The binder covers a patch of a Nocardioides thioesterase where a helical face runs alongside an exposed β-strand, with loops at the margins. The binder is a 67-residue minibinder that lays its own third strand against the target's strand and brings its first helix up to the helical face. Nobody has measured binding here, so every structure and outcome below is a computed prediction.

Target sequence: MVREIPAHEELRVRSHWVDVNGHLNVQHYFMLAATSVGYWYEDIGLDQRYRVDRRHSIFTQSHHLSYHAEVDLDDQVSVRPRLLGRSASAVHARAFIVNESKDRLACTLEVVFVHVSLDDRSTVSFPLDVATWIDAAMAEQPALDWDPGAGATLWRPRGGLSAANQQRRTR

Starting binder: GVEEFDTLSEALLAAFERIDARGDPLDDPAPGVYDTDVELPDEIVSVTVEVLPDGSIDIKFRLRPRR

Folding the sequences together gives this model.
Amino acid sequence: MVREIPAHEELRVRSHWVDVNGHLNVQHYFMLAATSVGYWYEDIGLDQRYRVDRRHSIFTQSHHLSYHAEVDLDDQVSVRPRLLGRSASAVHARAFIVNESKDRLACTLEVVFVHVSLDDRSTVSFPLDVATWIDAAMAEQPALDWDPGAGATLWRPRGGLSAANQQRRTR
Amino acid sequence: GVEEFDTLSEALLAAFERIDARGDPLDDPAPGVYDTDVELPDEIVSVTVEVLPDGSIDIKFRLRPRR
């Protein structure tokens, strides 16, 4: 099921990623998952030239990590990113970390990327061509007969930030 | 990765080092909210980490100019 999502990376857990008990530290769960979903925007053209030419960029502002199983030193893991949807100015994504050595889903990351102006850091709508690039990237992902966005906490079912995510910001 | 990601990674690492003072991975953390600012060469990153009662984690970053 989760293995239907292509792996961005497969790797063995290194000793400097674990604590004294041999368990993967939370920051490395985050770095692995966030790195895998971060490649999407450079891959479609939101790179250094885009930033110079348009004075816009992508900023990751909110994340939700769920831990389901432990990952230990020398375990083989795969990291599987999935774009879930977009609004006029934001992209919703998830990354799945699978412990291949133990056949368990280890961790999920939910993330919201926002499109911003580099001049004042304000949120700005995607230009039409960029919106088209994002939609094409999502359409090229393998079809799934299950919802990879199930249980999302950062995003509304029809797009945009969820009421729960908005409430946390104002708290 | 891009420079924005490296900045966020450094901020996250600093924030989690403060939480990790409890000695264990976050599969058994106490619920709570942790706020910190991390100074990077060009920016200040405000990091809010909330450990929820079920052990899941919310992380929010806010970038501010260093000057």

Substitutions are always in the binder. Each mutant is built on and compared with the parent, meaning the best design so far.

L8P+F16E leaves the binder a much weaker predicted binder, with no reliable pose. In the parent, L8 grazes target F59 and T60, while F16 rests on target V26 and Q27. Both sit in the first helix. Proline can disrupt that helix and glutamate puts a charge on a partly nonpolar contact, so either could be responsible.

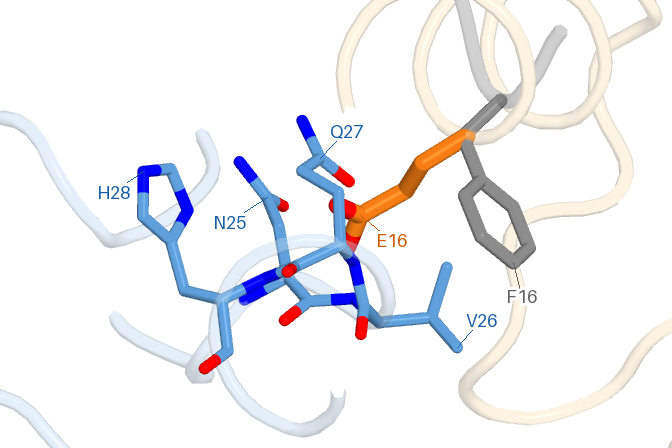
F16E laid onto the parent's pose near target V26 and Q27, with the old side chain gray, the new one orange and target residues blue. Only one of the repeated predictions is pictured each time, with dashes for its possible hydrogen bonds; only those that persist from model to model count as bonds in the text.

In the modelled complex, I57F+F61I binds far less favorably than the parent, and its placement is uncertain. Both third-strand residues pair with the target's backbone in the parent, where I57 also lies against target V26 and Y67, and F61 against target F30, F59 and H63. The substitutions keep these positions hydrophobic, so the trouble may be shape.

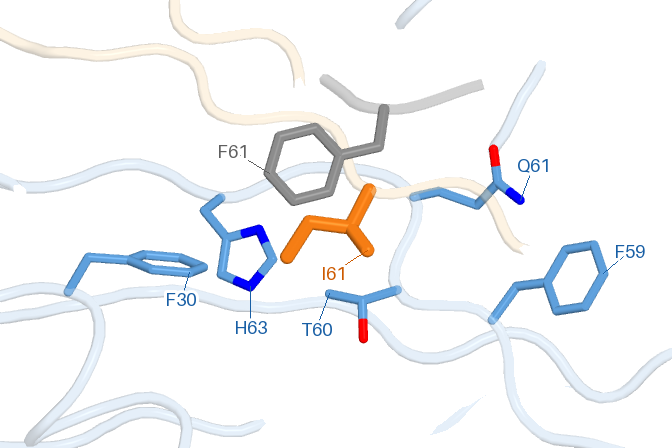
F61I beside target F30, F59 and H63.

D27E+F61D is predicted to be a worse binder than the parent and finds no dependable pose. Binder D27 is a loop residue with no lasting target contact. The likelier culprit is the aspartate at 61, which puts a charge among the target's aromatic rings, though the pair isn't separated.

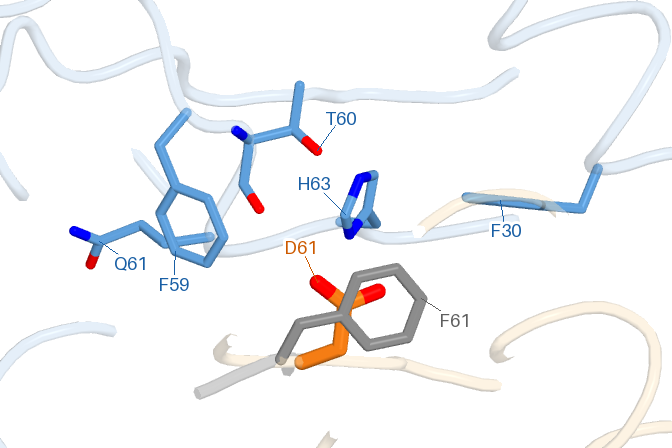
F61D laid onto the parent's pose, with target F30, F59 and H63.

E4H leaves the computed stability of the complex about unchanged. This N-terminal loop residue trades a glancing contact with target R51 for equally light ones with target S57 and I58, and binder F5 picks up target F113. Neither side chain seems to have much grip in this pose, and the parent stays.

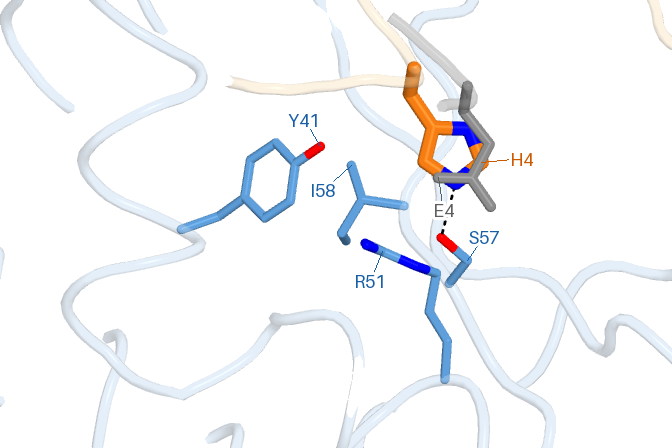
E4H near target R51, S57 and I58.

S56Q+F61H makes for a far weaker binder in the prediction, which cannot settle on a pose. Binder S56, on the third strand, only brushes target H64, L65 and S66 in the parent. Glutamine may crowd that spot, or the more polar histidine may be a poor stand-in for F61 against the target's rings.

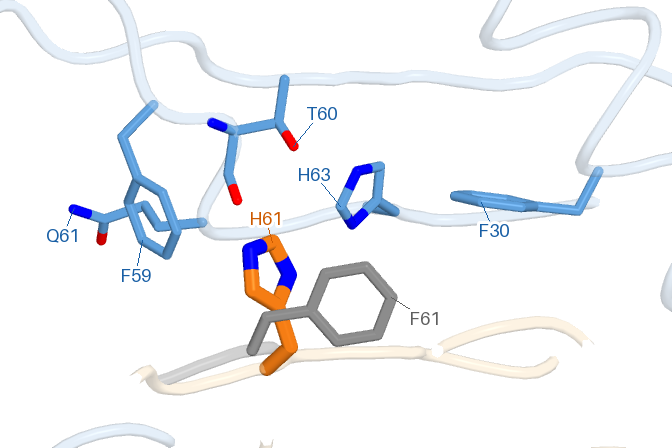
F61H laid onto the parent's pose, with target F30, F59 and H63.

D58E+L63A is modelled to bind less favorably than the parent, without a trustworthy pose. On the parent's third strand, D58 hydrogen-bonds to target H64 and forms a salt bridge with target R168, while L63 covers target F59. Glutamate keeps the charge but changes its reach, and alanine removes most of a hydrophobic contact. Either might account for the loss.

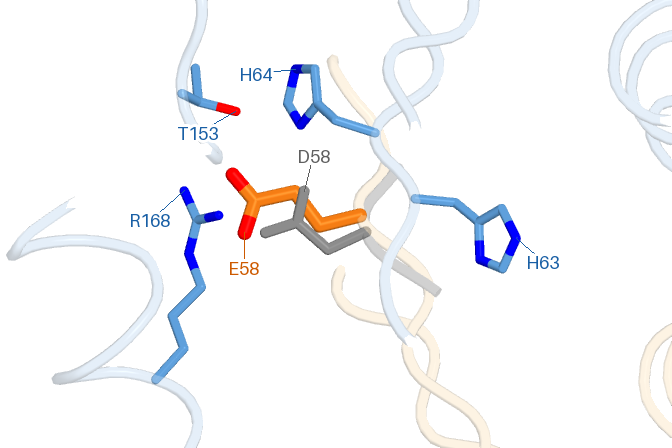
D58E laid onto the parent's pose near target H64 and R168.

D24K+S56W is expected to be a much worse binder, and no convincing pose emerges. Binder D24 sits in a loop close to the like-charged target D19, so lysine looks sensible on paper. Any benefit may be swamped by fitting a tryptophan where a small serine skims the target's strand.

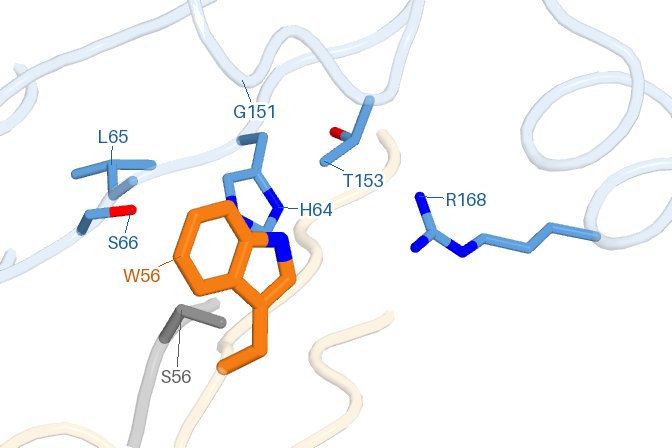
S56W laid onto the parent's pose beside target H64, L65 and S66.

L12A+P65K stabilizes the predicted complex and becomes the parent. In the first helix, A12 still touches target F30, as leucine did. In the C-terminal loop, K65 just reaches target R121, where proline had no consistent contact. Binder F5 gains target G38 and binder E43 settles against target R121, while binder L26 leaves target V26. A smaller residue at 12 may let the binder reseat, but neither substitution is tested alone.

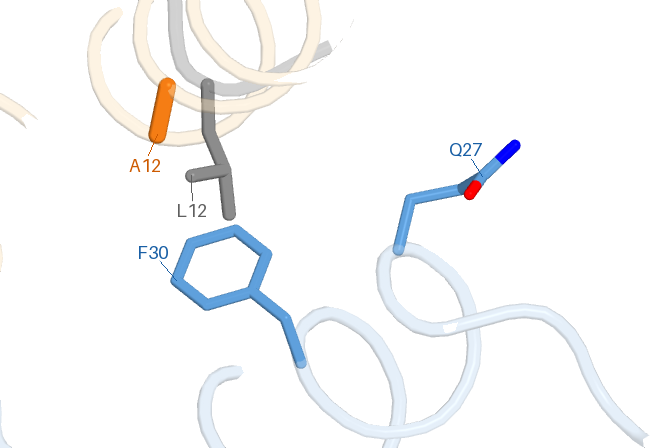
L12A with target Q27 and F30.

I57L+L63M leaves the binder weaker in the model. L57 keeps its backbone bond and side-chain contact with target L65 but exchanges target Y67 for V26, and M63 stays on target F59. Binder L26 regains target V26. However, binder V2, E43 and I59 lose packing with target E42, R121 and L65 respectively, and those scattered losses may outweigh the gains.

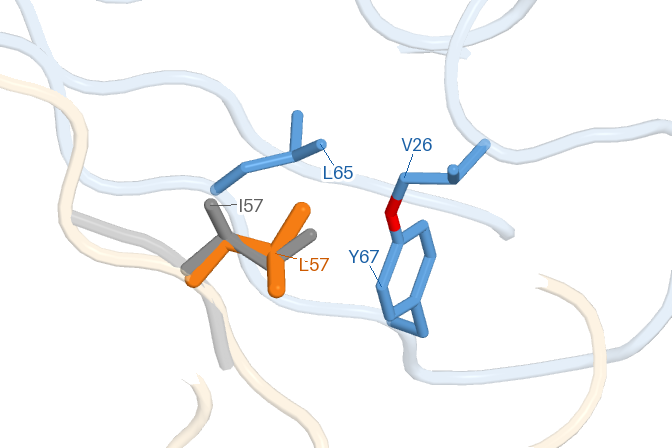
I57L among target V26, L65 and Y67.

F61Y is predicted to bind more favorably than the parent and is carried forward. Tyrosine keeps the backbone bond to target Q61 and the packing on target F59, T60 and H63, extends that packing to Q61 and S62, and hydrogen-bonds to H63. Since this substitution comes alone, it earns the credit. Its hydroxyl plausibly suits the partly polar site, even though binder I57 and I59 lose side-chain contact with target L65.

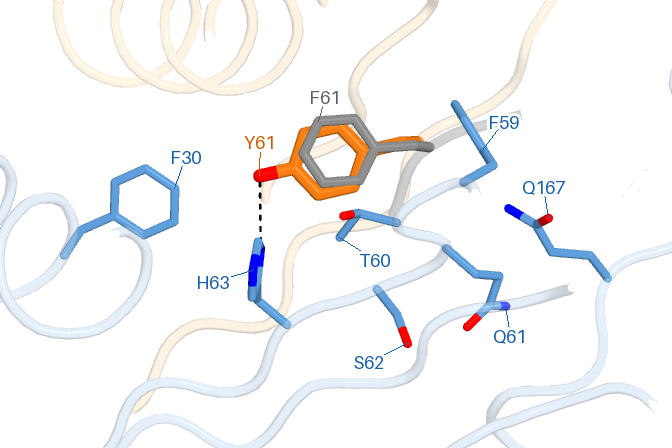
F61Y with target F59, T60, Q61, S62 and H63.

E4H+Y61S is predicted to be a better binder still and takes over as parent. The pose shifts, and S61 retains only the backbone bond to target Q61. Where E4 hydrogen-bonded to target S57, H4 now lies against target G38, Y39 and E42 and hydrogen-bonds to the latter two. Binder F5 gains target F30 and loses G38, binder D6 gains target I58 and F59, and binder S9 and L13 let go of target M31 and Q27 respectively. E4H did little alone on the starting design, so perhaps removing the ring at 61 lets the N-terminal loop settle where histidine is useful.

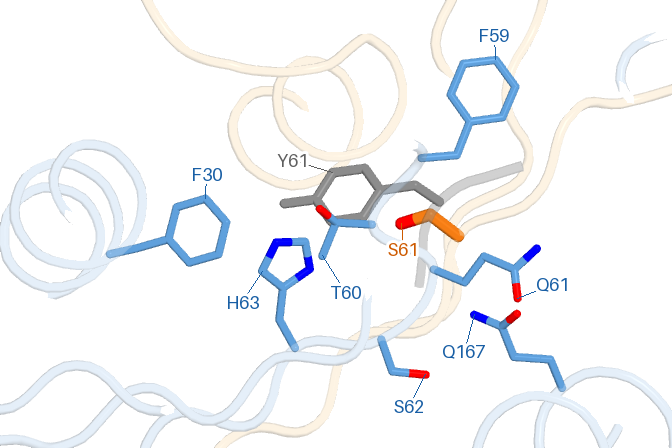
Y61S near target F59, Q61 and H63.

L13A+S61I greatly destabilizes the computed complex, leaving no well-defined pose. In the parent, L13 reaches from the first helix to target F30 and M31, and alanine would give up much of that contact. Isoleucine also adds branched bulk where S61 contributes only a backbone bond. Both mutants with I61 have fared badly, but each carries a second substitution.

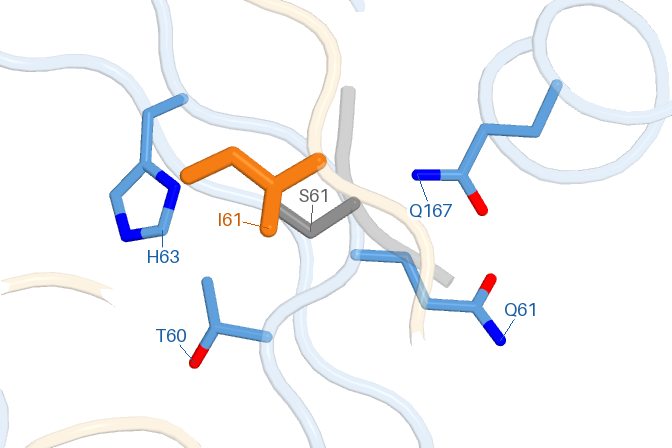
S61I laid onto the parent's pose near target T60, Q61 and H63.

I57L+L63M, made on the current parent, gives a stronger predicted binder and is kept. L57 holds the backbone bond to target L65 and moves its side-chain contact from target Y67 to L65. M63 stays on target F59 but lacks leucine's contact with R121. Binder L13 regains target Q27, and binder D27 meets target N25 and hydrogen-bonds to the backbone of V26, while binder D58 loses its bond to target H64. This same pair hurt earlier, so its value probably depends on the shifted pose.

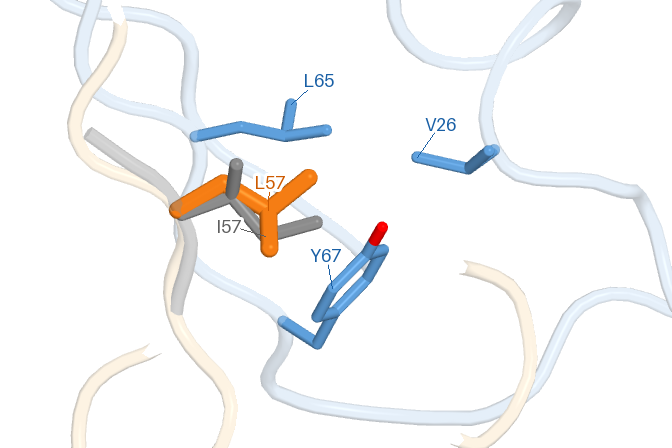
I57L with target V26, L65 and Y67.

E43Q+I59Q is modelled to bind far less favorably than the parent and cannot be placed reliably. E43, on the second strand, had a salt bridge to target R121. I59, on the third, paired with the backbone of target H63 and lay against that residue and target F30. The mutant removes a charge pair and makes a hydrophobic contact polar, and either could be costly.

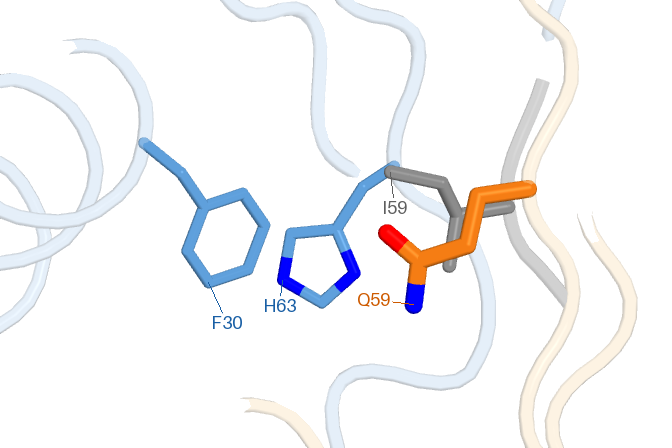
I59Q laid onto the parent's pose against target F30 and H63.

L8G+R62D comes out about as good a binder as the parent in the prediction, and is not kept. Helix residue L8 packed against target F59, T60 and Q61, whereas glycine only skims target F59, T60 and H63. On the third strand, D62 grazes target F59, where arginine had no stable contact. Binder V45 gains target F59, the backbone of binder D42 bonds to target R121, binder F16 moves from target F30 to V26, and binder H4 loses target G38. Binder D27 also draws away from the like-charged target D19. The gains and losses may simply cancel.

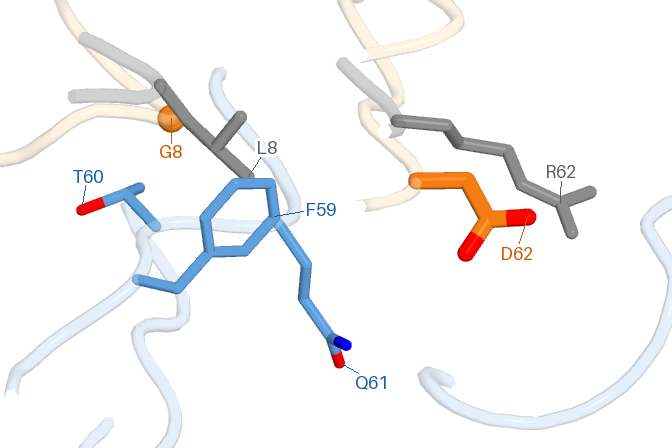
L8G+R62D near target F59, T60 and Q61.

F5D+S56L strongly destabilizes the modelled complex, and the binder adopts a different pose. F5 had reached from the N-terminal loop onto target F30, M31, A34 and T35, whereas D5 hydrogen-bonds to target Y41. S56 had hydrogen-bonded to target H64 and touched S66, whereas L56 lies on target Y67 and H68. Aspartate seems ill suited to that largely nonpolar helical face, though the lost serine bond may contribute too.

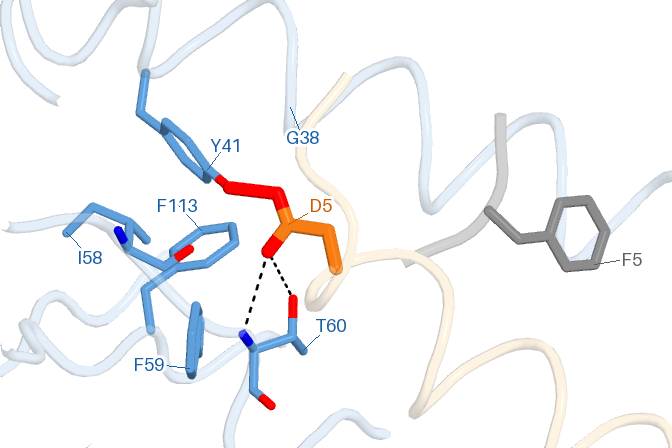
F5D, with the old binder laid onto the new pose, near target Y41, I58, F59 and T60.

The best design overall is the starting binder with E4H+L12A+I57L+F61S+L63M+P65K. It is predicted to bind far better than the start, and its interface is modelled with confidence.

Final binder: GVEHFDTLSEAALAAFERIDARGDPLDDPAPGVYDTDVELPDEIVSVTVEVLPDGSLDIKSRMRKRR

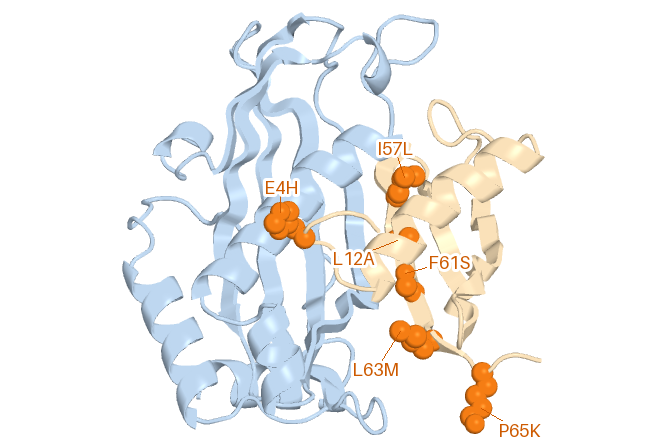
The whole final complex, with the target pale blue, the binder pale orange and side chains that differ from the start as orange spheres.

The predictions favor a binder that pairs its backbone at 57, 59 and 61 with target L65, H63 and Q61. They favor nonpolar side chains around target F30, supplied by binder F5, A12, L13, F16 and I59, with alanine sufficient at 12. Hydrophobic residues at binder 57 and 63 cover target L65 and F59, though the best choice depends on the pose. Polar contacts complete the interface: binder H4 with target Y39 and E42, binder D6 with target Y41 and T60, binder S9 with target H63, binder S56 with target H64, and binder E43 with target R121. Binder position 61 does well either as a tyrosine that bonds to target H63 or, together with H4, as a small serine.

In the binder, the models argue against charged or polar replacements at 5, 16 and 59, trimming L13, neutralizing E43, anything larger than serine at 56, proline in the first helix, and isoleucine, aspartate or histidine at 61. All of these come from double mutants, so treat each as a warning rather than a proven cause, and recheck any substitution once the predicted pose has moved.